Client: The target is a bacterial carrier domain-containing protein, possibly just one domain of it, and the binder is a nanobody.

The target sequence is: MNDENLNKLTDVFRTLFNYPDLVLHDGLVAADVPGWDSFNHINLIINIEEEFGVQFTNDEVTKMQNIGDLKKILALKIPA

The starting nanobody is: EVQLVESGGGLVQPGGSLRLSCVGSGRYVHLYEMGWYRQAPGQEPEFLARIDFFGNTKYADSVKGRFTISRDLAKSTVYLQMDYLKPEDTAVYYCNAYLIVGGTEAWGQGTQVTVSS

Modelled complex:
């Protein structure tokens, strides 16, 4: 994932969770981010899909255990 | 808008089994919670089973142990396996989809299940 796309992803997180200093390290999990409940999880997915013009399958989303997984899956979905 | 299409209904003998399918399509369909309801003539609609986005299931007490909800993530399809069917299970069965973000809800057209000798 290039730096431009990582910055876009970081901004989505920071805005959604009202957490302006959040850093998306690969080991980050939902428990580390205040307000990351099931509503905001689905809201996060919608915002990422809209920002990057992609669509995740349910299988892809269920495999996301941490930010590292999200970054890998998203990189595969972003058009070249 | 999410579209839902049920199939798999029909006539079955008491003690038999049926598997209902519900195919979902549309924007964000992969994020919807999916479930099954039924309505017999002159009766209120009855909740049967639900599977949420995370795969957690819930069942009405009336069908627990006989009905099983499942899904195929690749096909955007939810199933209701119905075992040990009784005449009391005769109804139109409806697929329902609900998106917690925005509160959007969709219903299928229904599929008839008739349990009779």
């Amino acid at each position: 994932m290039n730096d431009e796309n990582l910055n876009k992803l970081t901004d989505v997180f920071r805005t959604l969770f009202n957490y302006p200093d959040l850093v998306l390290h690969d080991g980050l999990v939902a428990a580390d981010v205040p307000g990351w409940d099931s509503f905001n999880h689905i809201n996060l997915i919608i915002n990422i899909e809209e920002e990057f013009g992609v669509q995740f399958t349910n299988d892809e989303v269920t495999k996301m255990q941490n930010i590292g997984d999200l970054k890998k899956i998203l990189a595969l979905k972003i058009p070249a | 808008e999410v579209q839902l299409v049920e199939s798999g209904g029909g006539l079955v003998q008491p003690g038999g089994s049926l598997r209902l399918s519900c195919v979902g399509s549309g924007r964000y369909v992969h994020l919807y919670e999916m479930g099954w309801y039924r309505q017999a003539p002159g009766q209120e609609p009855e909740f049967l089973a639900r599977i949420d986005f995370f795969g957690n299931t819930k069942y009405a007490d009336s069908v627990k142990g006989r009905f099983t909800i499942s899904r195929d993530l690749a096909k955007s399809t939810v199933y209701l396996q119905m075992d040990y069917l009784k005449p009391e299970d005769t109804a139109v069965y409806y697929c329902n989809a609900y998106l917690i973000v925005g509160g959007t809800e969709a219903w299928g057209q229904g599929t008839q299940v008739t349990v009779s000798s």

How does it sit on the target?

Consultant: It has no reliably predicted position, so there are no starting contacts to describe. All the structures and outcomes we discuss are computed predictions, plausible but untested by experiment. Residues are numbered sequentially along each chain, not by an antibody scheme.

Client: The first candidate makes two changes in the binder's CDR1, V29I/H30N. Should they go into the affinity-maturation round?

Consultant: Yes; they seem to boost predicted binding, and this becomes the current lead. The nanobody now has a defined pose, with a backbone hydrogen bond from I29 to target N58 and a hydrogen bond from N30 to target T62. These may anchor the loop, though neither change can be credited alone.

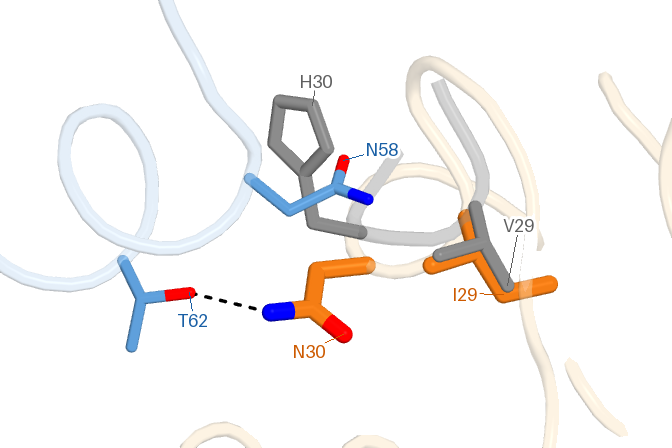
V29I/H30N near target N58 and T62, with the old binder laid onto the new pose, old side chains in gray, new ones in orange and target residues in blue. Dashes in these pictures mark polar contacts in a single prediction; the text follows the consensus of the predictions, so the two can differ.

Client: Binder L31 rests against target I42 and V61. Does the L31V variant bind more tightly than the current lead?

Consultant: No; predicted binding is weaker, and the pose becomes uncertain. Valine is shorter and branches nearer the backbone, so it probably cannot reach this hydrophobic patch as leucine does.

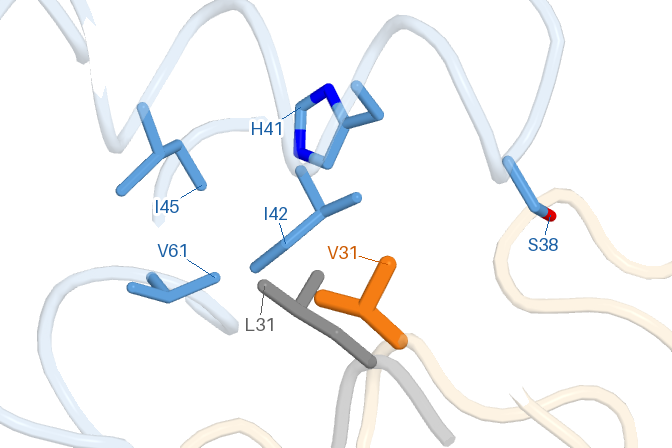
L31V beside target residues including I42, I45 and V61.

Client: I29V/N30F alters the binder residues bonded to target N58 and T62. Does it improve complementarity at the interface?

Consultant: No, modelled binding worsens sharply, with no dependable placement left. Phenylalanine's side chain cannot hydrogen-bond as asparagine's does, which may matter, but the return to valine at 29 could also contribute.

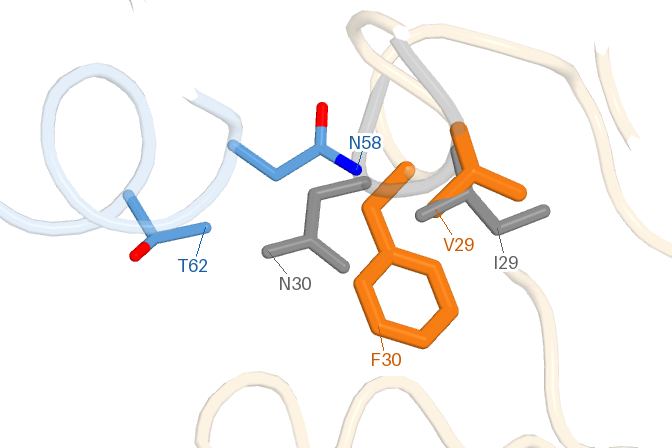
I29V/N30F with target N58 and T62.

Client: Should N30F/L31W go forward? Binder N30 bonds to target T62, while L31 touches target I42 and V61.

Consultant: No; the pair is predicted to undermine binding badly, and the nanobody no longer settles in one place. Two large rings probably crowd a surface that suits a small polar group beside a leucine.

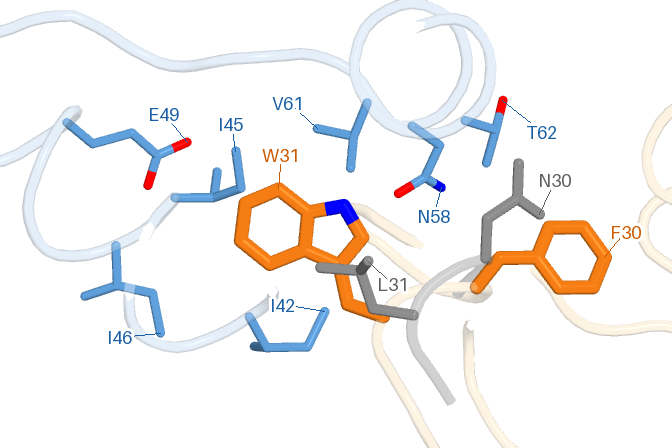
N30F/L31W facing target residues including I42, V61 and T62.

Client: Binder I29 has its backbone bond to target N58, and F53 in CDR2 lies against target H41. Does I29P/F53N bind more tightly?

Consultant: No; computed binding is far weaker, and the pose is unresolved. Proline restricts the backbone and lacks an amide hydrogen, while asparagine removes the ring that meets H41. Either could be responsible.

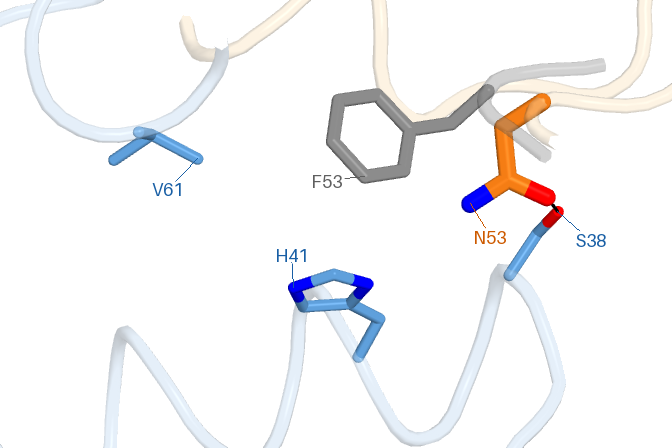
The F53N change near target S38, H41 and V61.

Client: Binder Y28 packs against and hydrogen-bonds to target E49, with a backbone bond to target N58. L99 in CDR3 touches target I42. Does Y28F/L99I improve the fit?

Consultant: No, predicted binding worsens, and no clear pose emerges. Losing the tyrosine hydroxyl plausibly costs the bond to E49, although the altered branching at 99 may also matter.

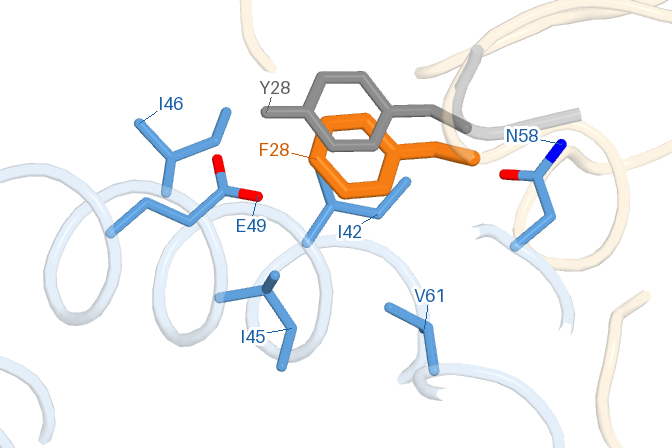
The Y28F change among target residues including I46, E49 and N58.

Client: In CDR3, V101 contacts target F39 and I42, while T104 has no lasting target contact. Should V101Y/T104R go into the maturation round?

Consultant: Yes; it is expected to boost binding and becomes the current lead. Y101 keeps both contacts and also reaches target N43 and I46, whereas R104 finds no steady partner. The ring's wider coverage of this largely hydrophobic helix face is the likelier explanation, but the two changes are not separated.

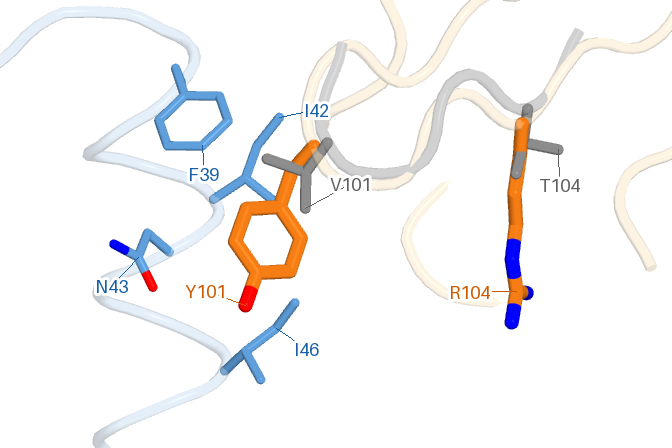
V101Y/T104R with target F39, I42, N43 and I46.

Client: Binder F53 leans on target H41, and G102 touches nothing consistently. Does F53Y/G102L bind more tightly than the current lead?

Consultant: No; predicted binding is weaker. Y53 keeps H41 and bonds to the backbone of target V61, and L102 meets target I46. Binder D52 also gains target S38, and Y101 bonds to target N43. These added contacts do not explain the loss.

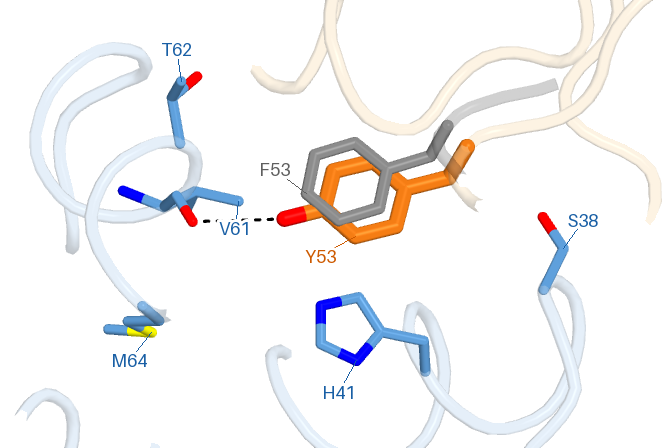
The F53Y change near target H41, V61 and T62.

Client: What about F53I/I100F, replacing the binder's ring on target H41 and its isoleucine on target F39? Is complementarity better?

Consultant: No, modelled binding is much worse, and the placement becomes unreliable. Isoleucine may be a poor substitute for a flat ring against histidine, or phenylalanine may be too bulky at 100.

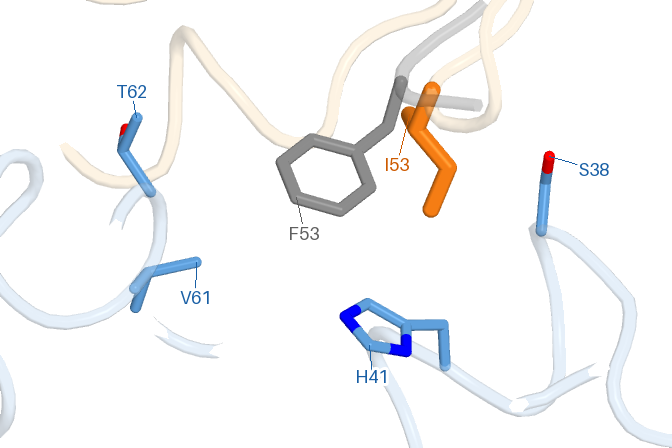
The F53I change with target S38, H41, V61 and T62.

Client: Binder E33 in CDR1 makes no stable contact with the target. Should E33D be taken forward?

Consultant: Yes; it seems to strengthen predicted binding and joins the current lead. D33 has no regular target partner either, so contacts do not explain the gain. The shorter acid might help the binder's loops settle.

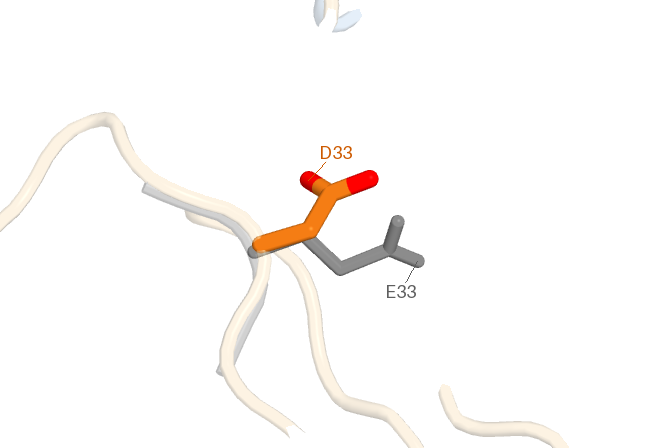
E33D, with no target residue close enough to be drawn.

Client: Neither binder G102 nor G103 steadily engages the target. Does G102L/G103R give tighter binding?

Consultant: No; it is computed to be weaker, even though L102 reaches target I46 and binder D52 meets target S38. Replacing both glycines may strain CDR3, or the arginine may be unwelcome; the contacts leave this open.

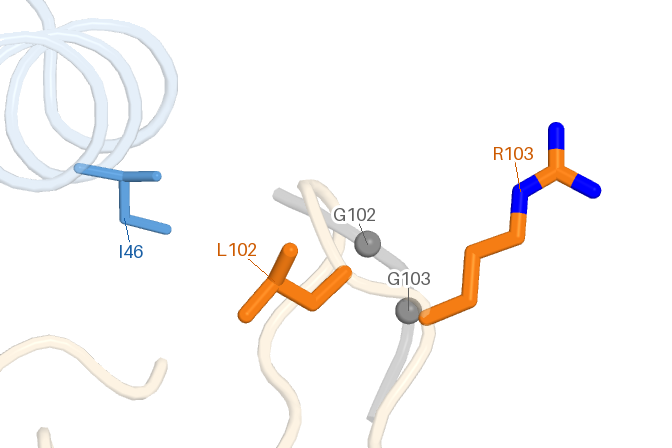
G102L/G103R beside target I46.

Client: Binder L99 sits against target I42. Does L99S improve the interface?

Consultant: No, predicted binding falls steeply, and the pose is no longer trustworthy. With the loops as they are in this lead, a small polar serine probably leaves a hydrophobic contact unfilled.

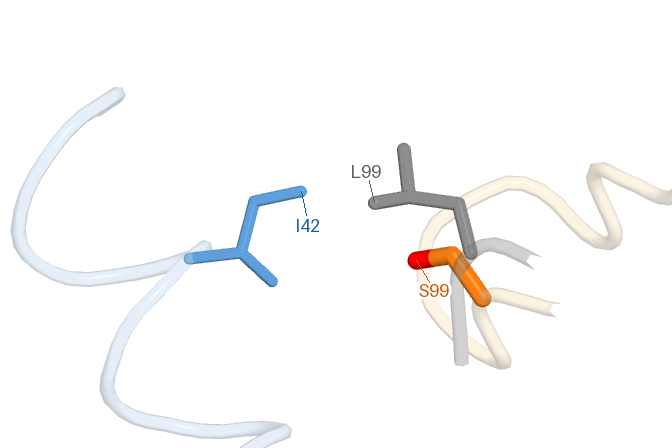
L99S next to target I42.

Client: With D33 now in place, should F53Y/G102L go into the round? Here binder F53 touches target H41 and T62, and G102 still lacks a partner.

Consultant: No; it again seems to undermine modelled binding. Y53 retains only H41. Binder L102, D52 and F54 gain target I46, S38 and W36 respectively, but binder I29 loses its bond to target N58, and binder L73 leaves target T62. Those losses may outweigh the gains.

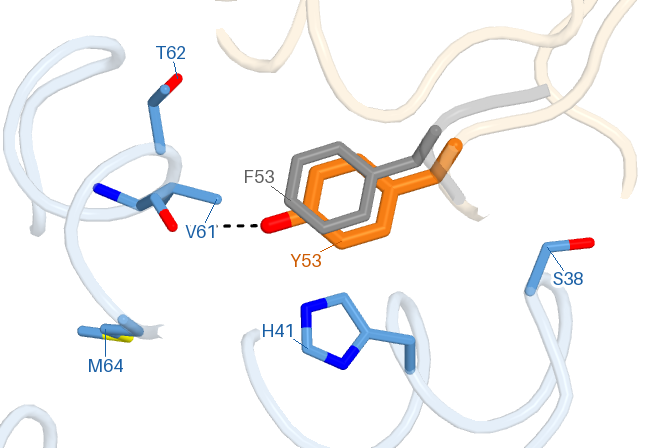
The F53Y change alongside target H41, T62 and M64.

Client: F53Y/I100E changes that same binder phenylalanine along with I100, which lies on target F39. Does it bind more tightly?

Consultant: No; expected binding is weaker. Y53 holds target H41 and bonds to the backbone of target V61, while E100 still lies on F39. Binder Y28 gains target I42, but the bond from I29 to target N58 disappears. This mixed exchange gives no clear cause.

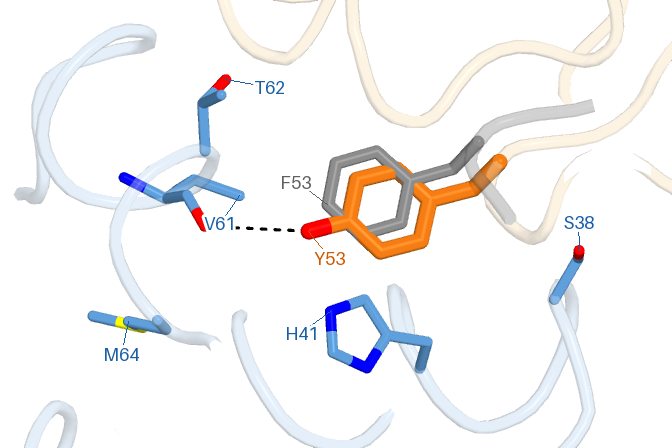
The F53Y change facing target S38, H41 and V61.

Client: Binder I29 bonds to target N58 through the backbone. Does I29T improve complementarity?

Consultant: No, predicted binding worsens greatly. T29 keeps that bond, so the contacts offer no explanation. Isoleucine's hydrophobic bulk may support the shape of CDR1.

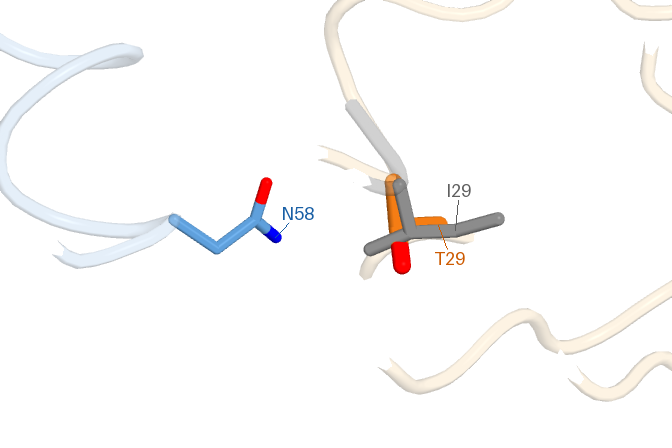
I29T beside target N58.

Client: Should I100E/G102L go into the maturation round? Binder I100 contacts target F39, and G102 has no firm contact.

Consultant: Yes; it is predicted to boost binding greatly and becomes the current lead. E100 stays on F39, presumably through the hydrocarbon part of its side chain, and L102 meets target I46. Binder Y28 and D52 gain target I42 and S38, while I29 loses its bond to target N58. Both changes also appear in losing candidates, so their value seems to depend on what accompanies them.

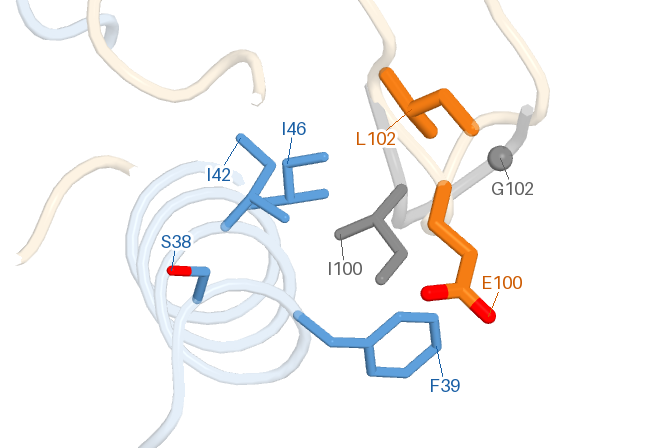
I100E/G102L with target S38, F39, I42 and I46.

Client: Binder F54 in CDR2 nestles among target A30, D37, S38 and H41. Does F54I bind more tightly than the current lead?

Consultant: No; modelled binding is far weaker. I54 holds no steady target contact, and binder Y28 and D52 lose target I42 and S38. The broad ring probably fills this site and helps seat the neighbouring loops.

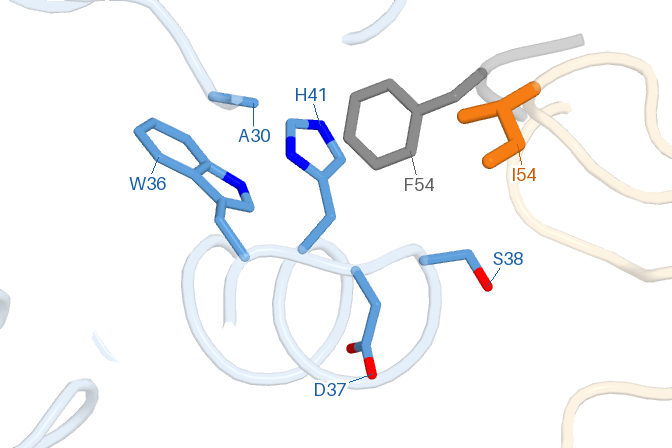
F54I near target A30, W36, D37, S38 and H41.

Client: Binder I29 now only grazes target N58. Does I29T improve the fit in this setting?

Consultant: No, computed binding worsens. T29 restores the backbone bond to N58, and binder F53 gains target V61, so the contacts again miss the cause. A structural role for isoleucine remains plausible.

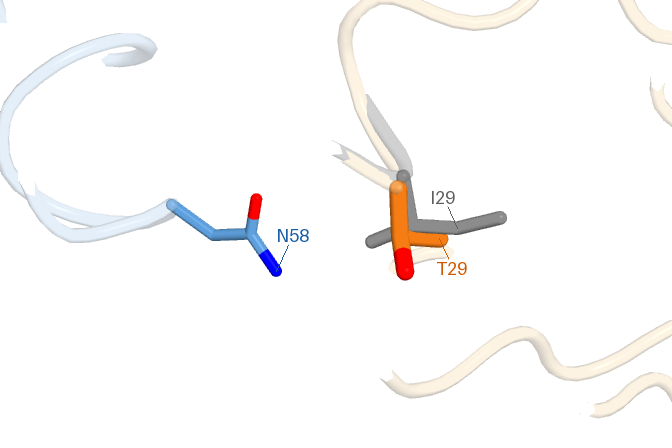
I29T with target N58.

Client: Binder Y32 has no persistent target contact, F53 lies on target H41, and L99 on target I42. Should Y32F/F53Y/L99S go forward?

Consultant: Yes; it seems to boost predicted binding and becomes the current lead. F32 remains unengaged, Y53 keeps H41 and bonds to the backbone of target V61, and S99 only brushes I42. Binder L102 moves from target I46 to I42, while L31 gains target I45 and F54 gains target W36. L102 may cover the surface that L99 vacates, which would explain why serine is tolerated here. None of the three changes can take sole credit.

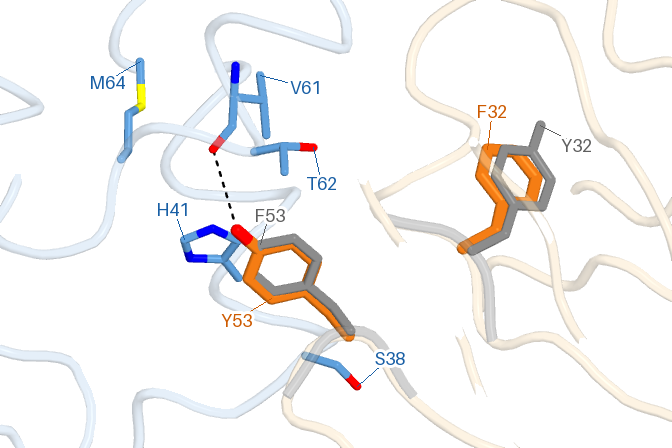
The Y32F/F53Y changes, with target residues including H41, V61 and T62.

Client: Which design is best overall?

Consultant: That one. It carries V29I/H30N/Y32F/E33D/F53Y/L99S/I100E/V101Y/G102L/T104R, has a confidently modelled interface, and is predicted to bind far better than the start.

Its sequence is: EVQLVESGGGLVQPGGSLRLSCVGSGRYINLFDMGWYRQAPGQEPEFLARIDYFGNTKYADSVKGRFTISRDLAKSTVYLQMDYLKPEDTAVYYCNAYSEYLGREAWGQGTQVTVSS

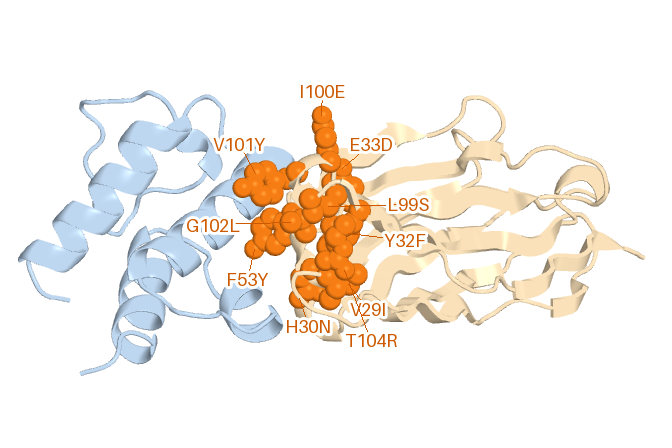
The whole final complex, with the target in pale blue, the binder in pale orange and side chains that differ from the start as orange spheres.

Client: So what does this target want from a binder?

Consultant: The predictions favor hydrophobic and aromatic cover over target F39, I42, I45 and I46, with polar anchors around it. In CDR1, that means leucine at 31 reaching target H41, I42, I45 and V61, tyrosine at 28 bonding to target E49, and asparagine at 30 bonding to target T62. Binder R27 adds a salt bridge to E49, while G26 and Y28 make backbone bonds to target N58.

In CDR2, they favor a ring at 53 against target H41, and phenylalanine at 54 against target A30, W36, D37, S38 and H41. In CDR3, they favor tyrosine at 101 spanning the helix face and bonding to target N43, plus a leucine on target I42, supplied from either 99 or 102. Binder position 100 can meet target F39 with isoleucine or glutamate. Isoleucine at 29 and aspartate at 33 are also preferred, despite little direct contact.

The predictions argue against valine at 31, isoleucine at 54, threonine at 29, and removing L99 without another leucine nearby. Bulky rings at 30 and 31 and nonaromatic residues at 53 also look unfavorable, though only paired changes show this. Judge changes in combination, because an added contact alone does not ensure better predicted binding.